The target was an acetyltransferase from Brachybacterium, or possibly one domain of it. Its binding site ran across a set of β-strands, where nonpolar side chains lay among mostly basic ones, and continued onto loops rich in arginine and proline.

Target sequence: MSDPRDPRPSQRPGWAPFLTPGTRVVVRHAIDREASPGGESMTDALGTVVAADADTITIMTRRGEVSVLRGLVLATKEVPPAPVRRHRDDPR

The starting design was an acidic, three-helix minibinder of 85 residues: DFEEIEKKARIILIEYYKRLIKEDGDIDGDEIEEELMKLANQEFEPEIRRIARENGEDETELMIDFWEIVWEMIEEILEKEAEEE

Here is the predicted structure of the unmutated complex.
């Protein structure tokens, strides 16, 4: 049963307001099972948003830019930067 | 059950985090986060899907619930372990 007045948080995850350039996020999005190495139907992109267009979110990850259609986003979470590790080789 | 999986996941993720930093003291935080989430998915996705089917719950919704919890665990692990450094 659908109710247009029921604003669930997961209703539009690809349109979460924190999906803006400069924000560090993790995005879980749908992928083609047959194109995935392990048969997965979804995967995660972790990184910083570098572009946010009307239909697309682009995230810079460790392995390069990943562009995701907002409609394929299944979940999003804003994540803090990984803690800066103290030096192991350098003096302070 | 789901609560038991959370307990197991936290233990395994903490153990693996400690192994990762011991083996490579220069490992980036982003890489740690990716490795921890990858391990959680590999170890627990089949169990989460089975629990959803047994309870009559949507598999995708329960997987997303687990995903959010695991990300909270990862954040806690990195924050707590950074304080010990």
């Amino acid at each position: 049963m659908s109710d247009p007045r029921d604003p669930r948080p997961s209703q539009r995850p690809g349109w979460a307001p924190f999906l803006t350039p400069g924000t560090r996020v993790v995005v879980r999005h749908a992928i083609d099972r047959e194109a995935s190495p392990g048969g997965e139907s979804m995967t995660d992109a972790l990184g910083t948003v570098v572009a946010a267009d009307a239909d697309t979110i682009t995230i810079m990850t460790r392995r390069g830019e990943v562009s995701v259609l907002r409609g394929l986003v299944l979940a999003t979470k804003e994540v803090p930067p990984a803690p800066v590790r103290r030096h192991r080789d350098d003096p302070r | 059950d789901f609560e038991e999986i959370e307990k197991k996941a936290r233990i395994i993720l903490i153990e693996y985090y400690k192994r990762l930093i011991k083996e490579d003291g220069d490992i980036d935080g982003d890489e740690i986060e990716e490795e921890l989430m990858k391990l959680a998915n590999q170890e627990f996705e089949p169990e989460i899907r089975r629990i959803a089917r047994e309870n009559g719950e949507d598999e995708t919704e329960l997987m997303i619930d687990f995903w959010e919890i695991v990300w909270e665990m990862i954040e806690e692990i990195l924050e707590k372990e950074a304080e010990e450094e």

All structures and outcomes here were computed, not measured. Each design was made from, and compared with, the best one so far, called the template. Mutated residues always belong to the binder, and the partners they contact to the target.

The first design combined E33F and N41T in helix 2 with E68F in helix 3. Glu33 had paired with target Arg24 and touched Leu46, Asn41 had hydrogen-bonded to Arg28, and Glu68 had no steady partner. The predicted effect was neutral. Thr41 kept the hydrogen bond, Phe33 retained only Leu46, and Phe68 met Ala75 and Lys77, so new packing may have offset the lost salt bridge.

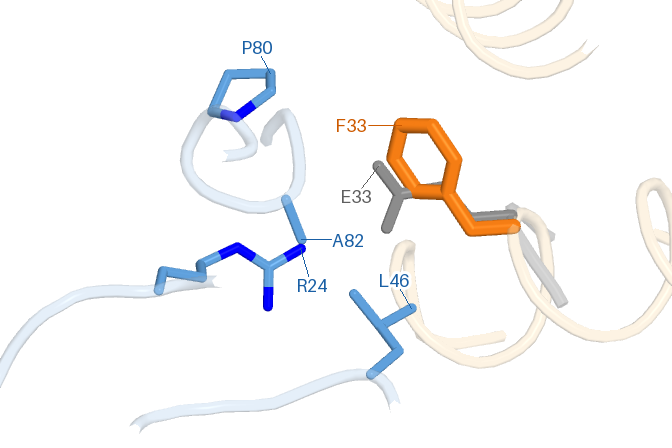
E33F near target Arg24 and Leu46, with the old side chain gray, the new one orange and target residues blue. In every panel, a dashed line is a polar contact in that particular model; some don't hold up in repeat predictions, and the text doesn't count them.

E33F again replaced the partner of Arg24, now alongside E61D at a helix 3 position without steady contacts. No change in affinity was expected. Phe33 only grazed Leu46, suggesting that this template could spare the salt bridge but gained little from the ring.

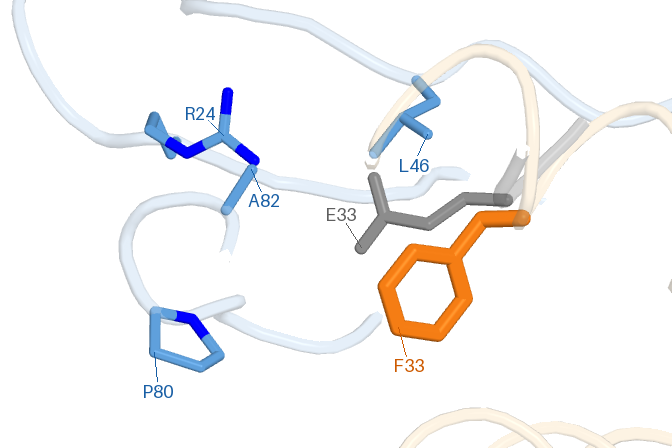
E33F near target Arg24 and Leu46.

The next design carried D26S, E31D and E34R. Loop residue Asp26 had brushed Arg85 and Arg88, while in helix 2 Glu31 had paired with Arg62 and Glu34 with Arg63. The predicted effect was strongly negative, and the binder could not be placed reliably. Shortening one acid and reversing the charge of another probably spoiled the match to the target's adjacent arginines.

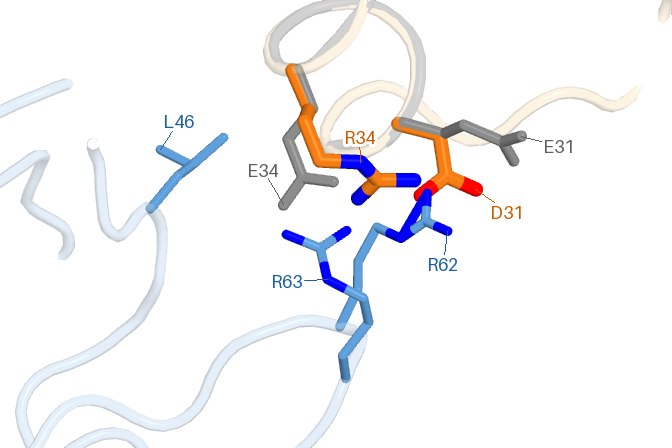
E34R and E31D near target Arg62 and Arg63, with the variant laid onto the template's pose.

E34F replaced the partner of Arg63 with an aromatic ring, and R49L altered a helix 2 residue that skimmed Met42. Together they were expected to reduce affinity sharply. No dependable binding mode emerged, plausibly because phenylalanine cannot balance an arginine's charge.

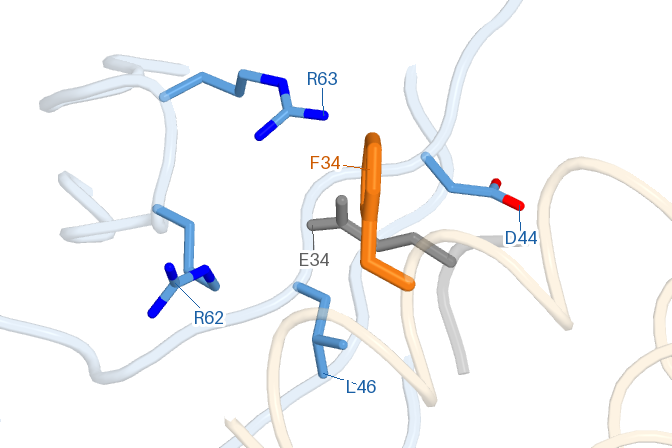
E34F near target Leu46, Arg62 and Arg63.

E34I changed the same acid, accompanied by W71Y and E72Q in helix 3. Trp71 had rested on Val26, Leu46 and Lys77, and Glu72 had just reached Lys77. Here the predicted effect was severely negative, with the binder's position uncertain. Loss of Glu34 was a recurring suspect, though the smaller ring at position 71 might have contributed.

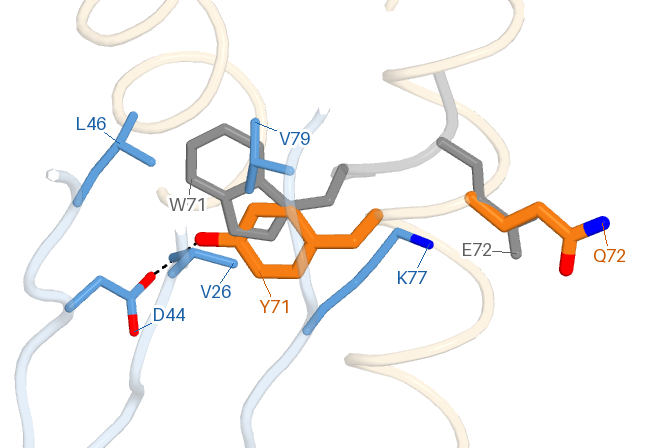
W71Y and E72Q near target Val26, Leu46 and Lys77.

M37L in helix 2 and E72D changed residues in faint contact with Asp44 and Lys77, respectively. Predicted affinity stayed about the same. Leu37 settled against Asp44 and Asp72 formed a salt bridge to Lys77, but these contacts apparently added little.

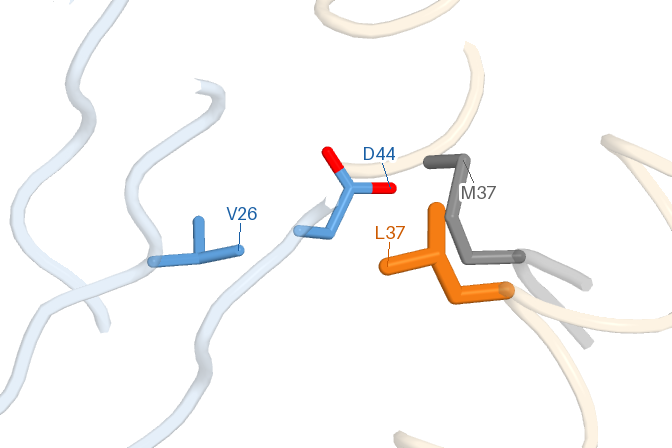
M37L near target Val26 and Asp44.

Another design joined I27A, R49A and E85D. Loop residue Ile27 had grazed Arg85, Arg49 had grazed Met42, and the terminal Glu85 had paired with target Arg85. The predicted effect was negligible. Asp85 lost that pairing, while Ala27 hydrogen-bonded to Arg85 through its backbone. Tolerance of R49A also pointed to E34F, more than the loss of Arg49, as the earlier liability.

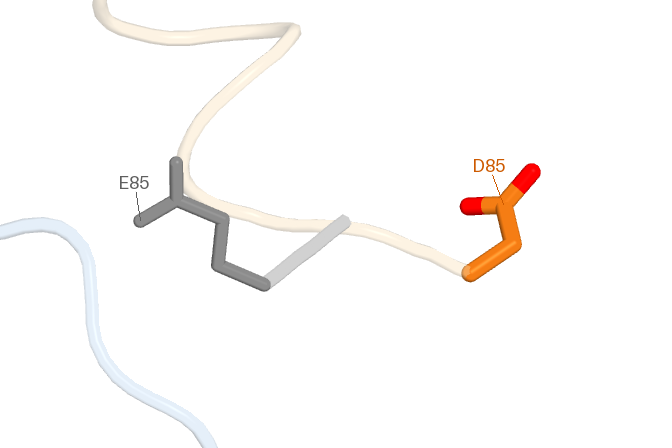
E85D, with the template laid onto the new pose and no target residue close enough to draw.

D26N neutralized an acid lying loosely by Arg85 and Arg88, while L78M changed a helix 3 residue seated on target Ala82 and Pro83. The pair was expected to leave affinity unchanged. Asn26 still brushed Arg85 and Met78 kept Pro83, suggesting that neither site was exacting.

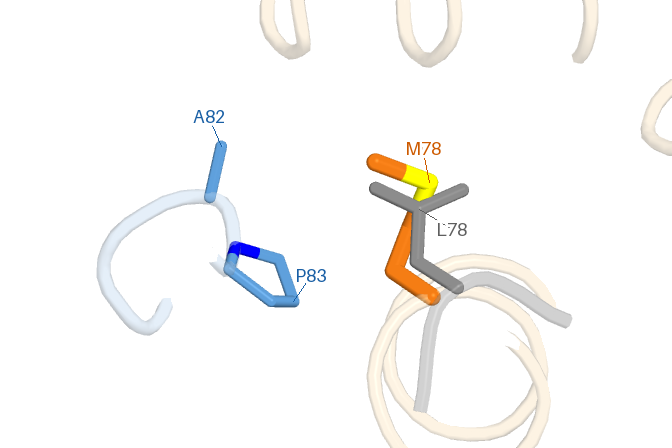
L78M near target Ala82 and Pro83.

Helix 3 then received E61D, W71I and E75V. Glu61 had no steady partner, Trp71 covered Val26, Leu46 and Lys77, and Glu75 leaned on Pro80. The predicted effect was positive, and this design became the template. Ile71 kept Val26 and Lys77, Val75 kept Pro80, and the binder's Met37 now packed against Val26 and Leu46. Removing the bulky indole may have admitted the methionine, and valine offers proline a more nonpolar partner than glutamate does, although neither mutation was tested alone.

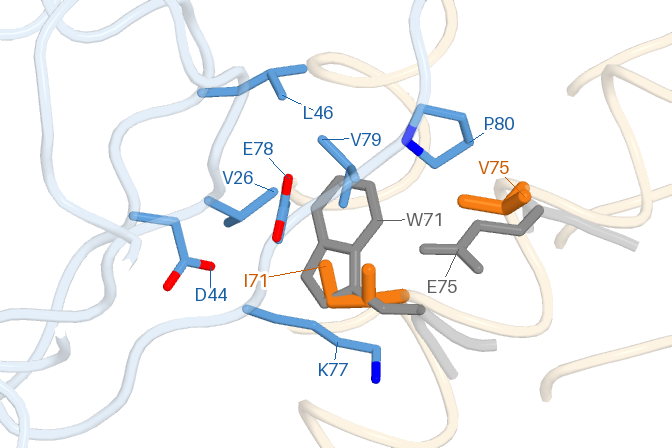
W71I and E75V near target Val26, Leu46, Lys77 and Pro80.

In this template, Glu34 paired with both Arg62 and Arg63 and also touched Leu46. E34A truncated it, together with T60A at a helix 3 residue that skimmed Met42. A large reduction in affinity was expected, and the complex had no reliable arrangement. Basic, aromatic, branched and small replacements had now all accompanied this result, strongly implicating the carboxylate.

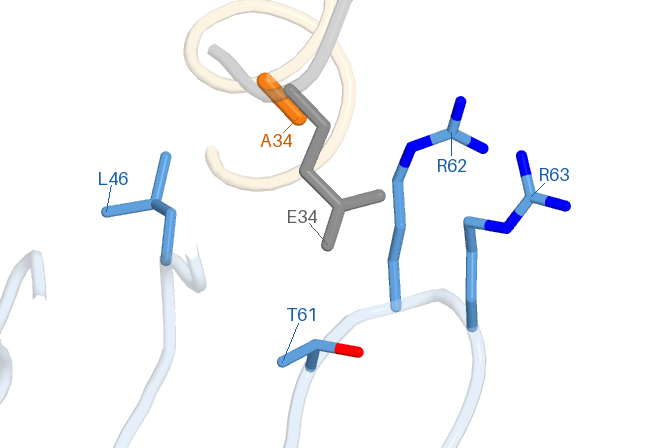
E34A near target Leu46, Arg62 and Arg63.

E45S, M63E and E72N came next. Glu45 in helix 2 had no steady partner, while in helix 3 Met63 lay on Met42 and Glu72 paired with Lys77. The predicted effect was negative. Glu63 formed a salt bridge to Arg28 and Asn72 touched Pro80, but the binder shifted, taking Met37 off Val26 and Leu46 and breaking Asn41's bond to Arg28. The new ion pair apparently could not repay those losses.

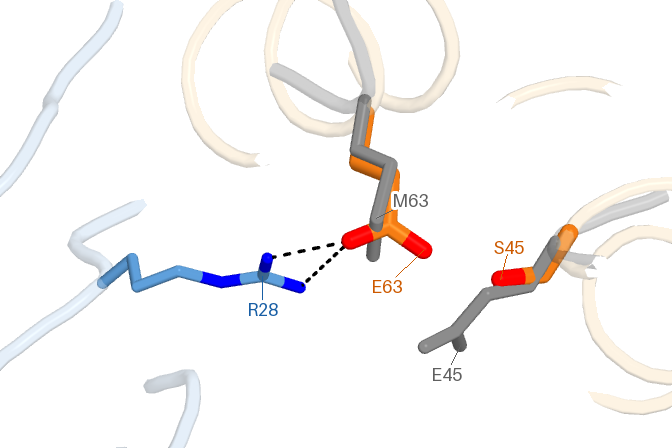
M63E and E45S near target Arg28, with the template laid onto the new pose.

I21V shortened a helix 1 residue resting on Arg85. With it came E79Q and A82E in helix 3, where Glu79 had brushed Pro80 and Pro83 and the binder's Ala82 had packed against Pro83. These mutations were expected to reduce affinity greatly. Val21 scarcely reached Arg85, Gln79 and Glu82 made no steady contacts, and Gly25 lost its backbone bond to Arg85. The hold on the target's proline-rich tail seemed to have loosened.

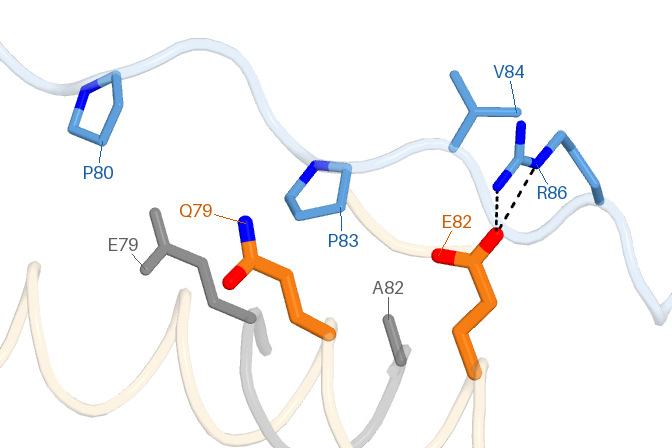
A82E and E79Q near target Pro80, Pro83 and Arg86.

E68F and L78E altered helix 3 where Glu68 grazed Lys77 and Leu78 lay on Pro83. This design was expected to enhance affinity and became the template. Phe68 packed against Asp6, Ala75 and Lys77, Glu78 retained Pro83, and the binder's Trp67 gained Val27. The ring plausibly extended the nonpolar interface, although E68F had brought no net gain in the first design, so any benefit depended on context.

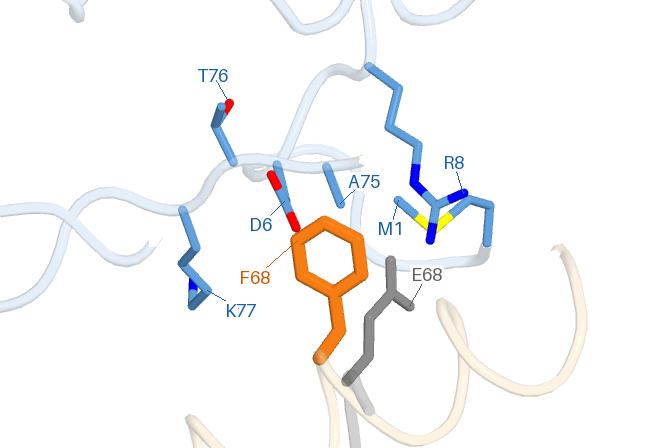
E68F near target Asp6, Arg8, Ala75 and Lys77.

F68E removed that ring from Asp6, Ala75 and Lys77. It was combined with G25A, in the loop skirting Arg85 and His87, and E78Q, over Pro83. The predicted effect was negative. Ala25 made a backbone bond to Arg85 and Gln78 kept Pro83, but Glu68 touched only Lys77 and Trp67 lost Val27, consistent with a useful role for Phe68.

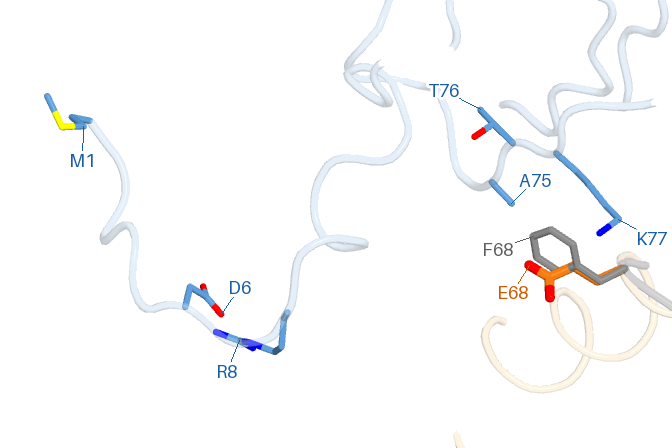
F68E near target Asp6, Ala75 and Lys77.

W67R and F68P replaced neighboring aromatics in helix 3. Trp67 had hydrogen-bonded to Asp44 and packed against Val26 through Arg28 and Ala75 through Lys77, with Phe68 beside it on Asp6, Ala75 and Lys77. The predicted effect was strongly negative, leaving no credible placement. Lost packing, added positive charge near basic residues and a helix-breaking proline could each have been responsible.

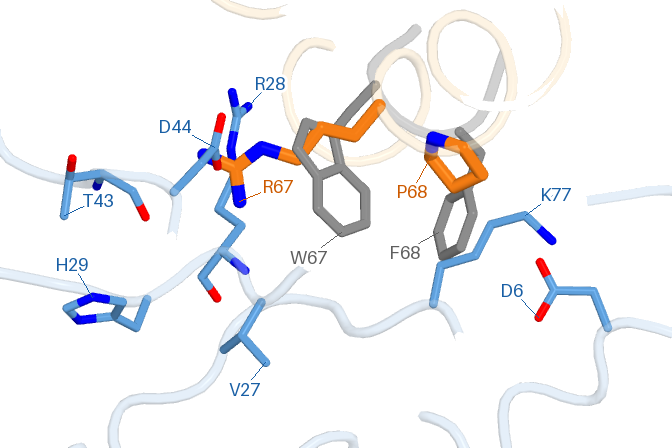
W67R and F68P near target Arg28, Asp44 and Lys77, with the variant laid onto the template's pose.

I64M and E78N changed helix 3 residues seated on Leu74 and Ala75, and on Pro83, respectively. Affinity was expected to fall. Asn78 kept its contact, but Met64 only grazed Leu74, and the binder's Asp30 exchanged its salt bridge with Arg24 for one with Arg62. Branched isoleucine probably fitted this patch better than flexible methionine.

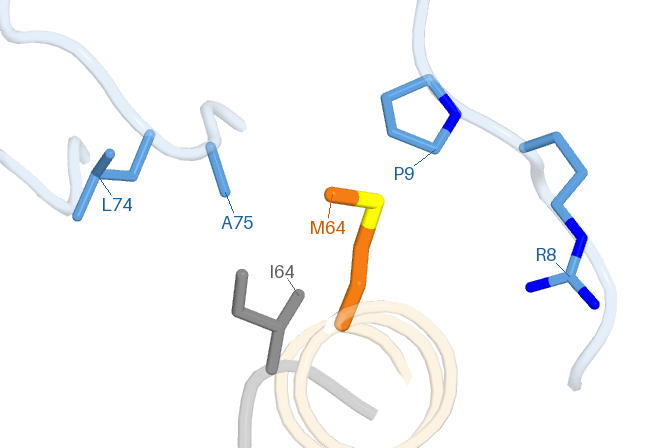
I64M near target Pro9, Leu74 and Ala75.

D1G changed the binder's first residue, which had no steady partner, and E72R reversed the charge paired with Lys77. The predicted effect was positive, making this the new template. Neither new residue touched the target consistently, so the contacts did not explain the gain.

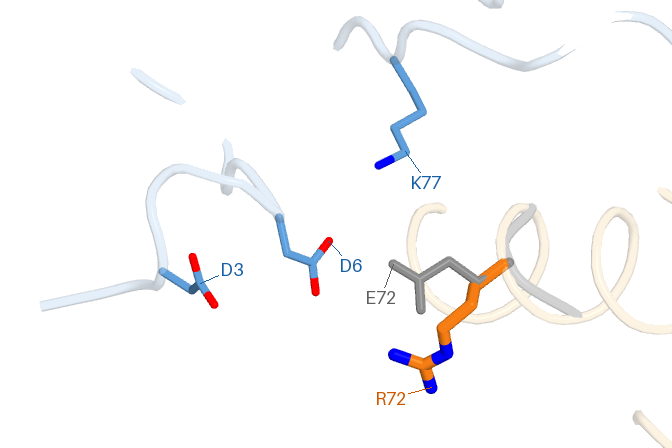
E72R near target Asp3, Asp6 and Lys77.

The following design carried K8R in helix 1, D26N and R72D. Lys8 and Arg72 had lacked steady partners, and Asp26 had brushed Arg85. The predicted effect was neutral. Arg8 of the binder stayed free, Asn26 remained marginal, and Asp72 restored a salt bridge to Lys77, suggesting that charge at position 72 mattered little.

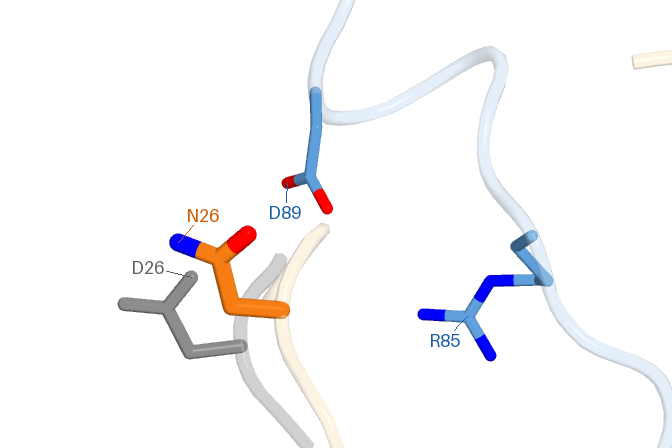
D26N near target Arg85 and Asp89.

R72D, at that unengaged position, was also paired with E33F, which replaced a partner of Arg24. The combination was expected to reduce affinity. Asp72 again bridged to Lys77, and Phe33 packed against Val26 and Leu46. Since R72D had just been tolerated, E33F was the likelier cause. Neutral in earlier designs, it may now have competed with Met37 for the same patch.

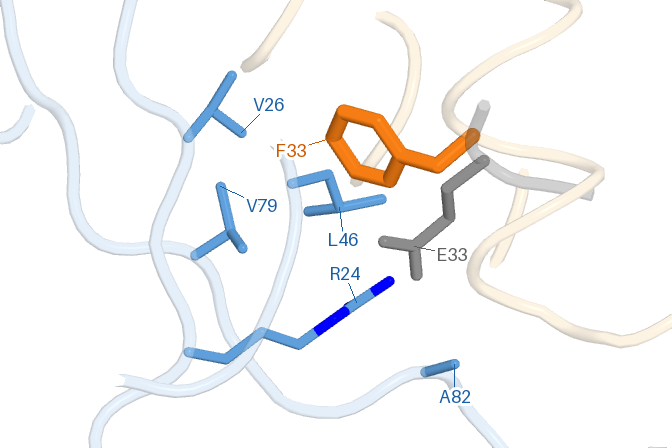
E33F near target Arg24, Val26 and Leu46.

The best design overall carried D1G, E61D, E68F, W71I, E72R, E75V and L78E. Its interface was modelled with confidence, and its predicted binding was far better than the starting design's.

Final sequence: GFEEIEKKARIILIEYYKRLIKEDGDIDGDEIEEELMKLANQEFEPEIRRIARENGEDETDLMIDFWFIVIRMIVEIEEKEAEEE

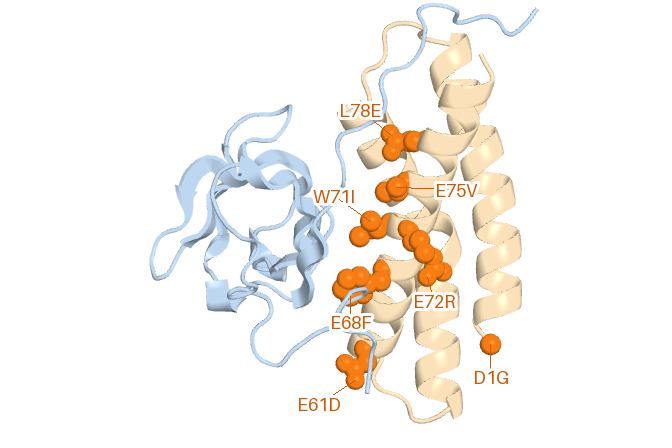
The final complex, with the target pale blue, the binder pale orange and mutated side chains as orange spheres.

For this target, the predictions favored a nonpolar center flanked by acids. Trp67 lay across the strands and hydrogen-bonded to target Asp44, supported by branched Ile64 on Leu74 and Ala75, aromatic Phe68 on Ala75 and Lys77, and Ile71 and Met37 around Val26. In helix 2, Glu34 facing Arg62 and Arg63 appeared the least replaceable acid, while Glu31 also engaged Arg62, Asp30 and Glu33 met Arg24, and polar Asn41 bonded to Arg28. Along the target's tail, compact nonpolar residues at binder positions 75 and 82 suited Pro80 and Pro83, and isoleucine at 21 suited Arg85.

The predictions disfavored removing the acid at 34, replacing the aromatic pair at 67 and 68, loosening the contacts with the tail, and adding salt bridges at the expense of central packing.